Scientist: The target is an acyltransferase from an unclassified Mesorhizobium, possibly just one domain of it: MPPYLFRRKGTISIGDGSIIRENSFLITYGGNIELGSRVTVNPFCCIQGNCGVKIGDDVLIASHVSIFSANHVFEDSTRTIRSQGERGKGVRIADDVWIGSHCVILDGVTINRGAVIAAGAVVTREVPAFAVVAGVPARKIGQRGASAEMADVTRNSAQ

The starting minibinder is: SDEAILMDVIPGDLTPDEEEAAIAENVADARDISRSLGIDVRLIVVEAGSGRVVHEQLVEFEN

Computed backbone of the complex, before any changes:
């Protein structure tokens, strides 16, 4: 199935040299999805742009990554979740980031320049520049330029 | 696959001139995306509410 870009209000912009592989979906849901230059989105990714997704340059997104830029409101327990709508702050991913396979990036997250997100991580808070984070919820386990090895943080990073 | 699908839903209450402009903007966007990705883009423009396909075009990658 080819990559699928769906706009219903909102925009999709993609910088030069970017690659979006098969079975990946970019869906605006009323917001904007911006990909910089030389971004790779590997197969089976879902990027939802409700409250904005901005991805910088030279970002590598491995397969089966989900990026959500909104949440359902659920605070009023006397009404159904469906009836409370959605809100969000959006997601920002800076340049030179590598997101491992099967990661989930939640609304309101900023992933700063040079960060590495290990495979299978659920990112719920800001990731500092050049940090290596892992786990559910993701926590810092290292930093680029230190002794940390990439083999420990992902199973499918080269594809 | 050397093709991406771009689907855009436009408002159902556009005048004919506004609809023509929306289609032209979509074609330009599809060309930009095709250039950026280096692949063909199949553009499908759909009217909100009715689901009527108001434009379909294969935008071939040039180069």
């Amino acid at each position: 199935m080819p990559p699928y870009l769906f706009r219903r209000k909102g925009t999709i912009s993609i910088g030069d040299g970017s690659i979006i592989r098969e079975n990946s979906f970019l869906i605006t849901y009323g917001g904007n999805i911006e990909l910089g230059s030389r971004v790779t989105v590997n197969p089976f990714c879902c990027i939802q742009g409700n409250c904005g997704v901005k991805i910088g340059d030279d970002v590598l997104i491995a397969s089966h990554v989900s990026i959500f830029s909104a949440n359902h409101v659920f605070e009023d327990s006397t009404r159904t979740i469906r009836s409370q709508g959605e809100r969000g702050k959006g997601v920002r991913i800076a340049d030179d980031v590598w997101i491992g396979s099967h990661c989930v990036i939640l609304d309101g997250v900023t992933i700063n320049r040079g960060a590495v997100i290990a495979a299978g991580a659920v990112v719920t808070r800001e990731v500092p520049a050049f940090a290596v984070v892992a786990g559910v919820p993701a926590r810092k386990i290292g930093q680029r330029g230190a002794s940390a090895e990439m083999a420990d943080v992902t199973r499918n990073s080269a594809q | 696959s050397d093709e991406a699908i771009l689907m855009d839903v436009i408002p159902g209450d556009l005048t004919p001139d506004e609809e023509e402009a929306a289609i032209a903007e979509n074609v330009a966007d599809a060309r930009d995306i095709s250039r950026s990705l280096g692949i063909d883009v199949r553009l499908i423009v759909v009217e909100a509410g009715s689901g009527r396909v108001v434009h379909e075009q294969l935008v071939e990658f040039e180069n």

Colleague: All structures and outcomes here come from computed predictions rather than from measurements of binding.

Scientist: What does A4P do, in the loop before the binder's first strand?

Colleague: It is predicted to weaken binding. Binder Ala4 only grazes the target's Pro2, Pro3 and Leu5, whereas proline packs against Pro3. Elsewhere, binder Leu37 loses contact with target Ile19. Proline restricts the backbone and could shift how the neighboring strand sits, though that is an inference. The starting design remains the incumbent.

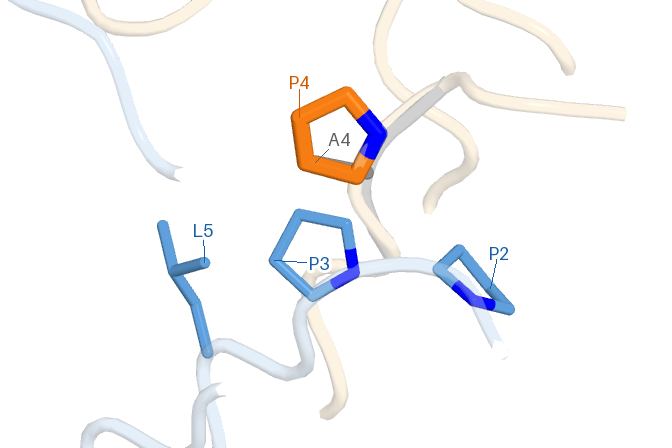
A4P beside target Pro2, Pro3 and Leu5, with the old side chain gray, the new one orange and target residues blue. Throughout, dashed lines are the polar contacts of just the one model drawn; the description keeps to bonds found in a majority of the models.

Scientist: And V9E, on that first strand?

Colleague: Predicted binding weakens, so it is set aside. Binder Val9 packs against target Phe6 and Arg8 and makes a backbone hydrogen bond with Arg7. In this variant, glutamate keeps only the Arg8 packing. Binder Leu6 also loses target Arg7, and binder Leu37 loses target Ile19. The strand pairs with the target backbone to backbone, and loosening that pairing may be the cost.

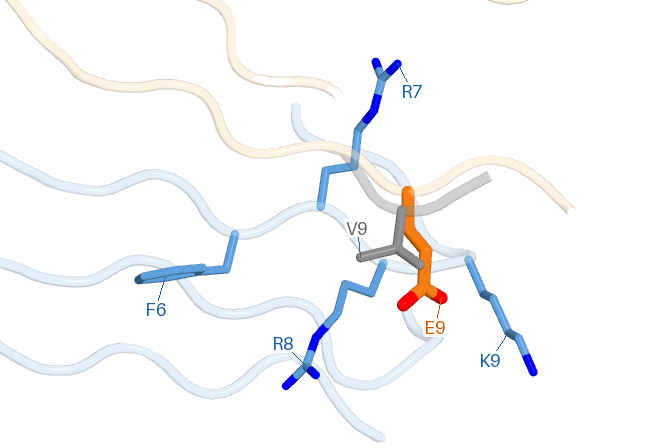
V9E with target Phe6, Arg7, Arg8 and Lys9.

Scientist: How about R35Y, in the binder's first helix?

Colleague: The variant is expected to bind more weakly and is dropped. Binder Arg35 has no stable contact with the target, while tyrosine rests against target Asp16. That added contact doesn't explain the decline, although losing a positive charge near an aspartate might contribute.

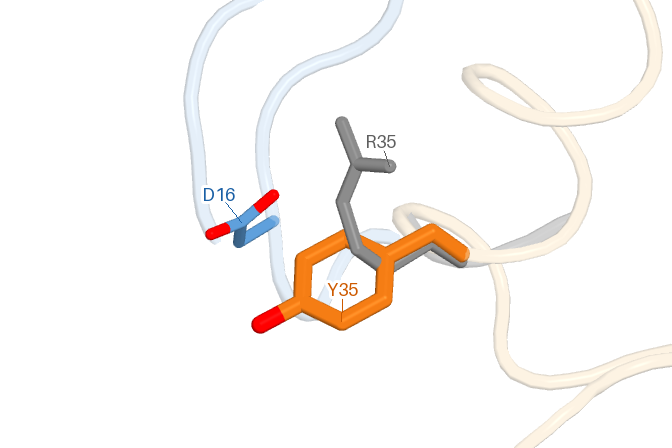
R35Y with target Asp16.

Scientist: What happens with I33T, in the same helix?

Colleague: It is predicted to weaken binding sharply, and the incumbent stays. Binder Ile33 packs against target Leu5, but with threonine the binder cannot be placed reliably at all. Threonine is also branched, yet smaller and polar, so I infer that this spot needs a substantial hydrophobic side chain.

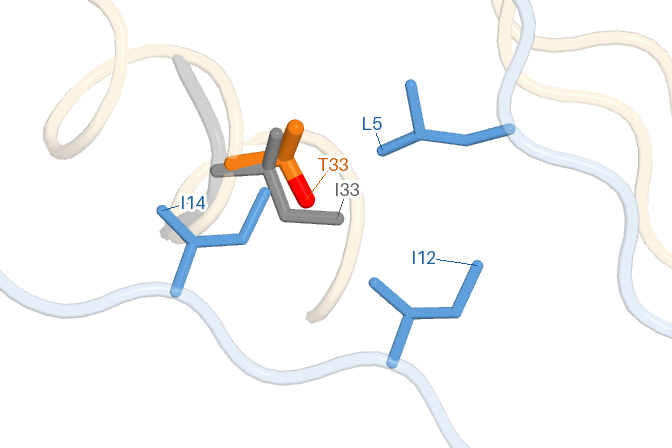
I33T laid onto the earlier design's pose, with target Leu5, Ile12 and Ile14.

Scientist: What about D8T+S36G+L37F, changing strand and helix together?

Colleague: Modelled binding is far weaker, so none of them is kept. In the incumbent, binder Asp8 forms a salt bridge with target Arg7. Binder Ser36 hydrogen-bonds to target Asp16 and the backbone of Ile14, packs against Ile14 and Gly15, and makes backbone bonds with Gly17 and Ser18. Binder Leu37 lies against target Ile14, Ser18, Ile19 and Ile20.

The variant docks differently. Its Thr8 meets target Phe25, its Gly36 has no lasting contact, and its Phe37 sits on target Tyr4, Phe6 and Tyr29. A charge, a hydroxyl and an aliphatic side chain all go at once, so no single substitution can take the blame.

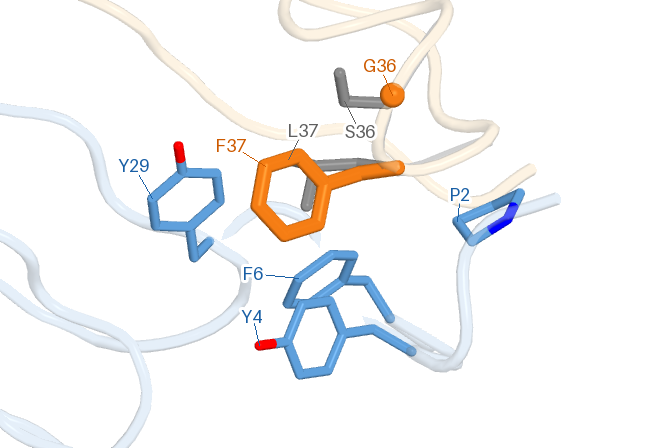
L37F+S36G with target Pro2, Tyr4, Phe6 and Tyr29, the old binder laid onto the new pose.

Scientist: How does N26E, in the first helix, fare?

Colleague: The prediction is a large weakening of binding, and the incumbent stands. Binder Asn26 hydrogen-bonds to target Arg7. Glutamate makes that a salt bridge, but binder Val9 loses its packing against target Phe6. A charge pair looks attractive, yet the longer side chain may fit poorly where asparagine already reaches the arginine.

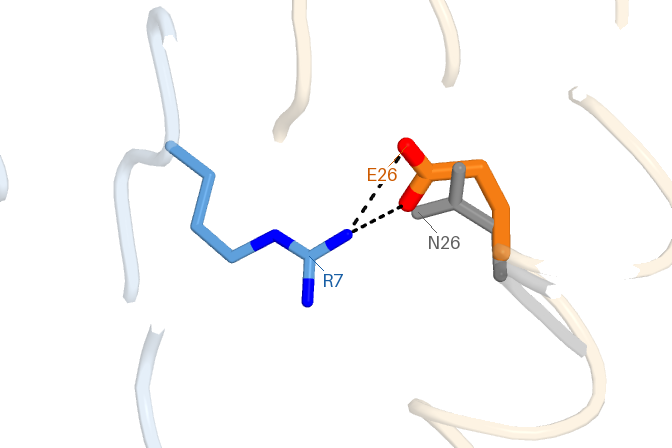
N26E with target Arg7.

Scientist: And M7K, in the middle of the first strand?

Colleague: It is predicted to strengthen binding, and this variant becomes the incumbent. Like methionine, binder Lys7 packs against target Tyr4 and Phe6 and makes backbone hydrogen bonds with Leu5 and Arg7. Lysine's long carbon chain can lie along aromatic rings while its charged tip stays in water. That plausibly makes it a good fit, but the unchanged contacts don't account for the gain.

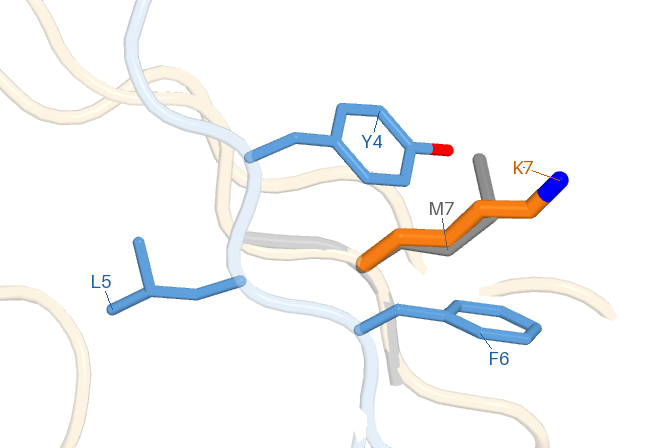
M7K with target Tyr4, Leu5 and Phe6.

Scientist: With Lys7 in the binder, what does A4I do?

Colleague: Computed binding falls steeply, so alanine stays. Binder Ala4 just brushes target Pro2 and Pro3, while isoleucine packs against Pro3 and Leu5. The extra hydrophobic contact brings no benefit. Perhaps a branched side chain disturbs the approach to the strand, but the contacts don't show that.

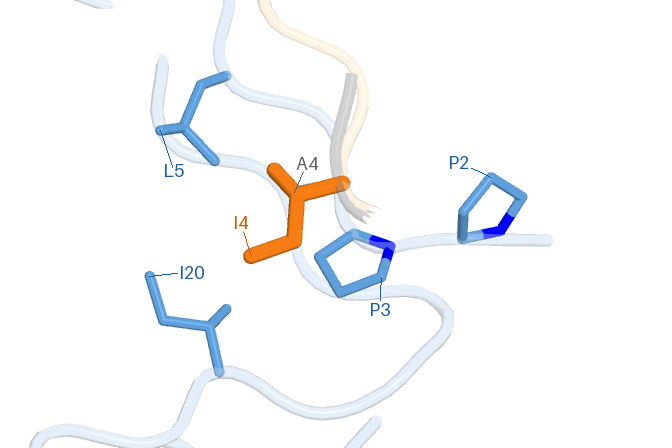
A4I with target Pro2, Pro3, Leu5 and Ile20.

Scientist: What about A4S at the same position?

Colleague: This too is predicted to weaken binding greatly, and it is discarded. Serine replaces alanine's faint contacts with a hydrogen bond to the backbone of target Pro3. Since it is small, bulk alone cannot explain how sensitive this position is. All three single substitutions here make a firmer contact and still lose ground.

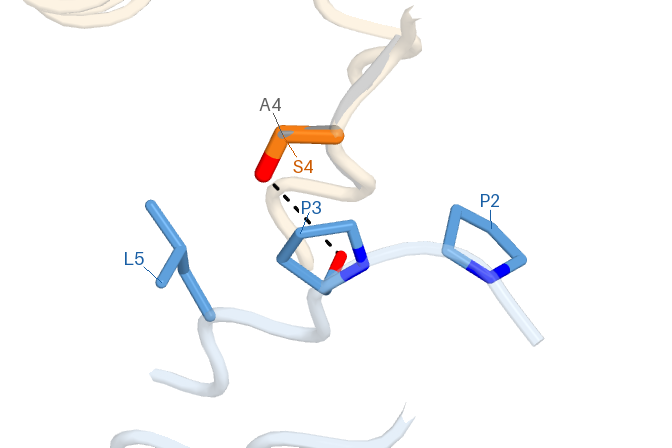
A4S with target Pro2, Pro3 and Leu5.

Scientist: What comes of A4P+V9E+D29V?

Colleague: Together they are predicted to strengthen binding, and all three enter the incumbent. Binder Pro4 packs against target Pro3, which alanine only grazed. Binder Glu9 gives up valine's packing on target Phe6 and Arg8, but this time it keeps the backbone bond to Arg7 and forms a salt bridge with Arg8.

In the helix, binder Asp29 loses its packing and salt bridge with target Arg7, and valine only skims Arg7, Thr11 and Ile12. Binder Glu25 now forms a salt bridge with Arg7, while binder Leu37 loses target Ile20.

A4P and V9E were each unfavorable alone in the starting design, but that doesn't prove D29V is responsible. It never appears alone, and the binder now also carries Lys7. The gain belongs to the combination.

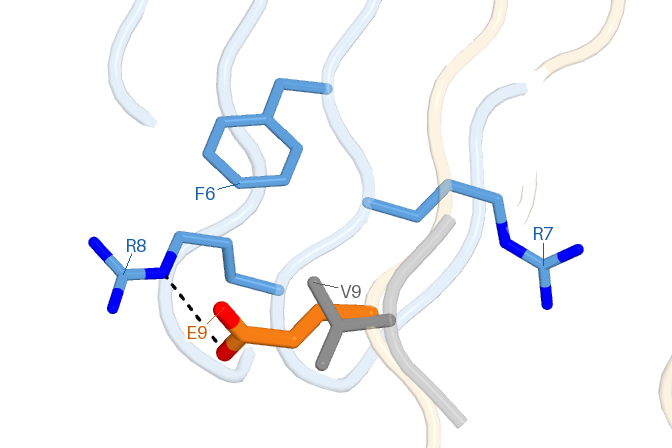
V9E, from the combined variant, with target Phe6, Arg7 and Arg8.

Scientist: From there, what about D2N+K7E+E9V?

Colleague: Weaker binding is predicted, so the incumbent holds. Binder residue 2, in the opening loop, grazes target Pro2 and Pro3 as either aspartate or asparagine. Binder Glu7 keeps the backbone bonds and the packing on target Phe6, but loses the packing and hydrogen bond that Lys7 makes with target Tyr4 in the incumbent. Binder Val9 hardly reaches target Arg7, losing both the backbone bond there and the salt bridge to Arg8. Either set of losses could matter, and this variant can't separate them.

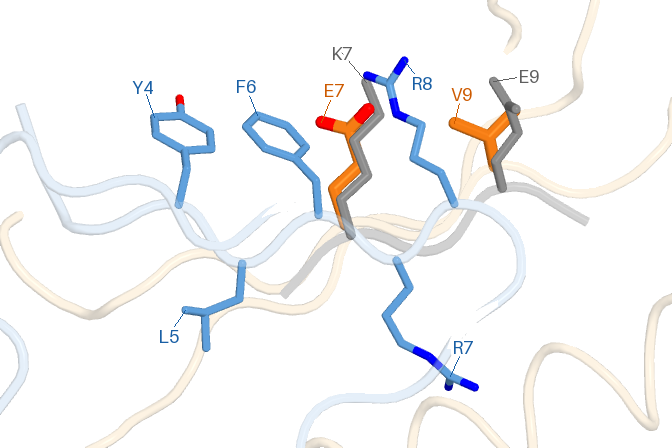
K7E+E9V with target Tyr4, Leu5, Phe6, Arg7 and Arg8.

Scientist: And S1Q+N26R+S36A?

Colleague: That combination is expected to weaken binding severely and is not retained. At the binder's N-terminus, glutamine loses serine's glancing contact with target Pro2. Binder Arg26 has no stable contact, so the hydrogen bond to target Arg7 is gone, and like charges may repel there. Binder Ala36 keeps the packing on target Ile14 and the backbone bond to Gly17, but loses Gly15 and has no hydroxyl to bond with Ile14 or Asp16. Binder Leu37 regains target Ile20, while binder Leu6 loses target Arg7. I suspect the missing hydrogen bonds, though no substitution is isolated.

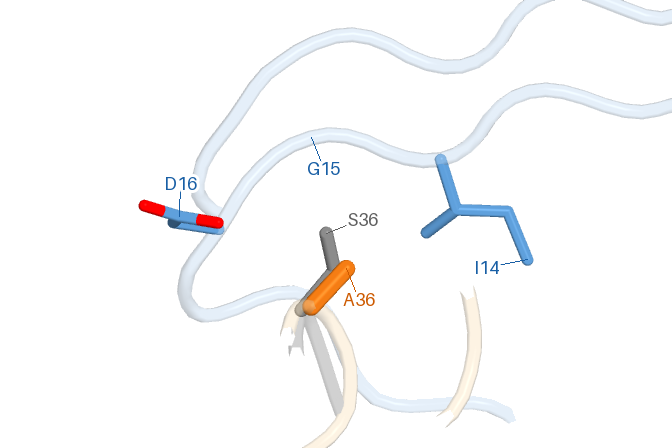
S36A with target Ile14, Gly15 and Asp16.

Scientist: What does N26Q do by itself?

Colleague: It is predicted to weaken binding by a wide margin, so asparagine stays. Binder Gln26 still hydrogen-bonds to target Arg7, and binder Leu37 regains target Ile20. However, binder Glu25 loses its salt bridge to Arg7, and binder Ile33 loses the contact it has with target Ile14 in the incumbent. Glutamine offers the same amide one carbon farther out. Since glutamate and arginine are also longer than asparagine, reach seems to matter here.

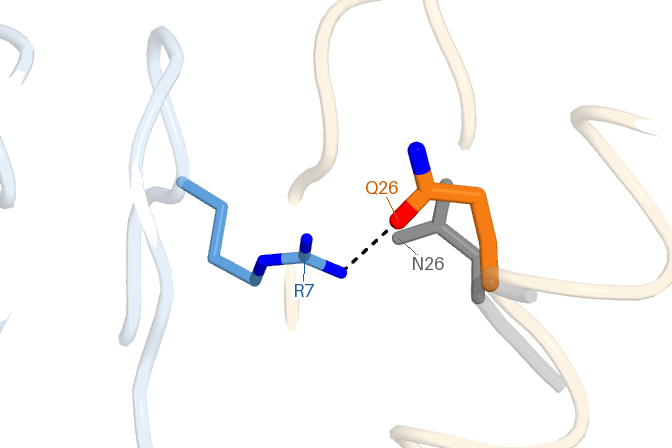
N26Q with target Arg7.

Scientist: How about S36R?

Colleague: Predicted binding drops, and the incumbent is unchanged. Binder Arg36 packs along target Ile14, Gly15 and Asp16, forms a salt bridge with Asp16 and keeps the backbone bond to Gly17. Serine's hydrogen bond to the Ile14 backbone disappears, as does binder Ile33's packing on Ile14. A small hydroxyl may let the helix sit closer to the target than a long charged side chain does.

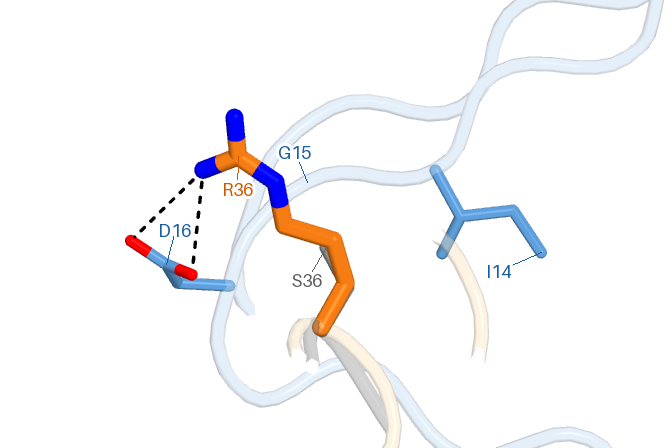
S36R with target Ile14, Gly15 and Asp16.

Scientist: And I39T, in the loop after that helix?

Colleague: This substitution is predicted to strengthen binding, giving a new incumbent. Neither isoleucine nor threonine makes a lasting contact with the target, but nearby binder Leu37 regains its packing on target Ile20. The smaller, more polar residue may help the end of the helix settle. Any such effect is indirect, and that contact alone is no guarantee, since it also returns in less favorable variants.

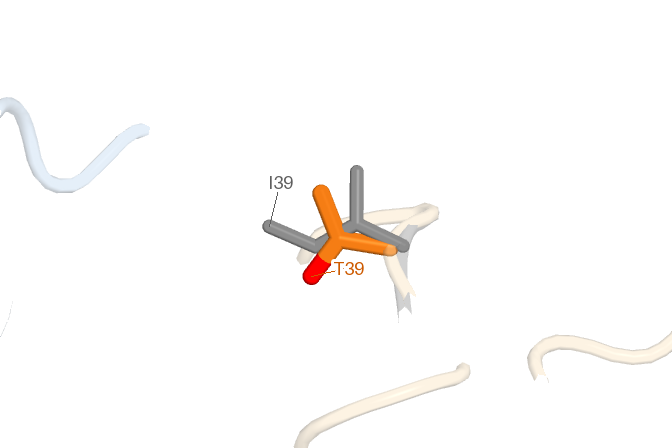
I39T, with no target residue close enough to be drawn.

Scientist: What happens with L6V+D8E+S36H?

Colleague: Binding is predicted to weaken drastically, so the incumbent stays. Binder Leu6 packs against target Leu5 and Arg7, binder Asp8 forms a salt bridge with Arg7, and binder Ser36 is hydrogen-bonded to target Ile14, Asp16 and Gly17. With the first shortened, the second lengthened and the third replaced by a ring, no reliable binding arrangement emerges. That leaves no new contacts to compare, and no way to single out one substitution.

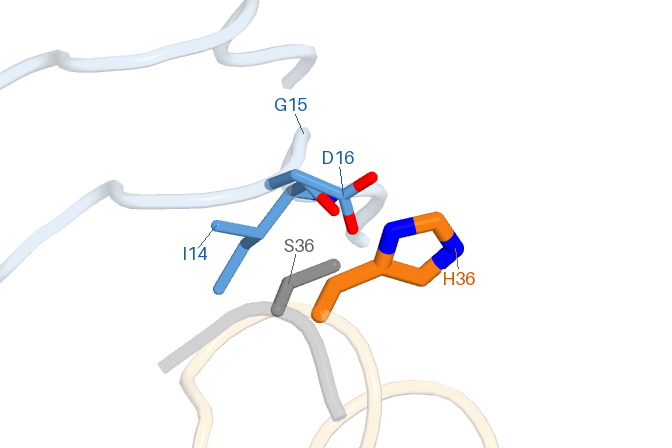
S36H with target Ile14, Gly15 and Asp16.

Scientist: Which design is best overall?

Colleague: The one carrying A4P+M7K+V9E+D29V+I39T. It is predicted to bind far more strongly than the starting design, and its interface is modelled with confidence.

Its sequence is: SDEPILKDEIPGDLTPDEEEAAIAENVAVARDISRSLGTDVRLIVVEAGSGRVVHEQLVEFEN

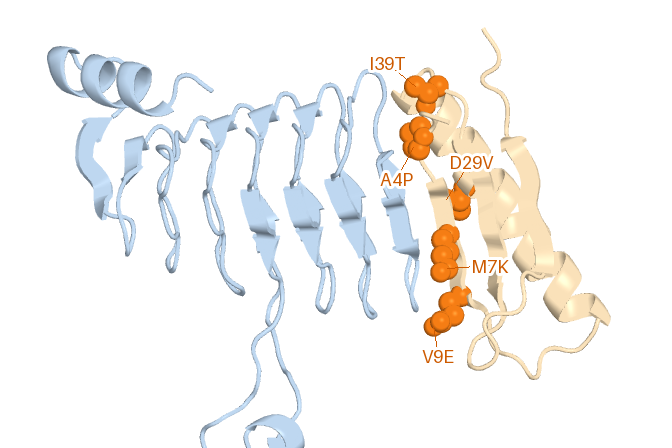
The whole final complex, with the target pale blue, the binder pale orange and the side chains that differ from the start as orange spheres.

Scientist: So what does this target want from a binder?

Colleague: The predictions favor a strand whose residues Ile5, Lys7 and Glu9 pair with the target's backbone at Pro3, Leu5 and Arg7. Binder Ile5 covers target Pro2 and Tyr4, binder Leu6 supplies hydrophobic packing on target Leu5 and Arg7, and the long side chain of binder Lys7 lies along target Tyr4 and Phe6.

Around target Arg7, they favor acidic Asp8 and Glu25 and the short amide of Asn26 on the binder. Binder Glu9 pairs with target Arg8, though it and binder Pro4 are favored only in combination with Val29, in a design carrying Lys7.

On the helix, they favor aliphatic Ile33 and Leu37 against the target's patch of Leu5, Ile14 and Ile20, with the small hydroxyl of binder Ser36 bonding to target Ile14 and Asp16. Just beyond, binder Thr39 is preferred to isoleucine.

They argue against longer side chains at binder position 26, threonine at 33, tyrosine at 35, replacing Ser36, and isoleucine or serine at 4. On this surface, a new contact or salt bridge often fails to improve predicted binding, especially when it displaces contacts already in place.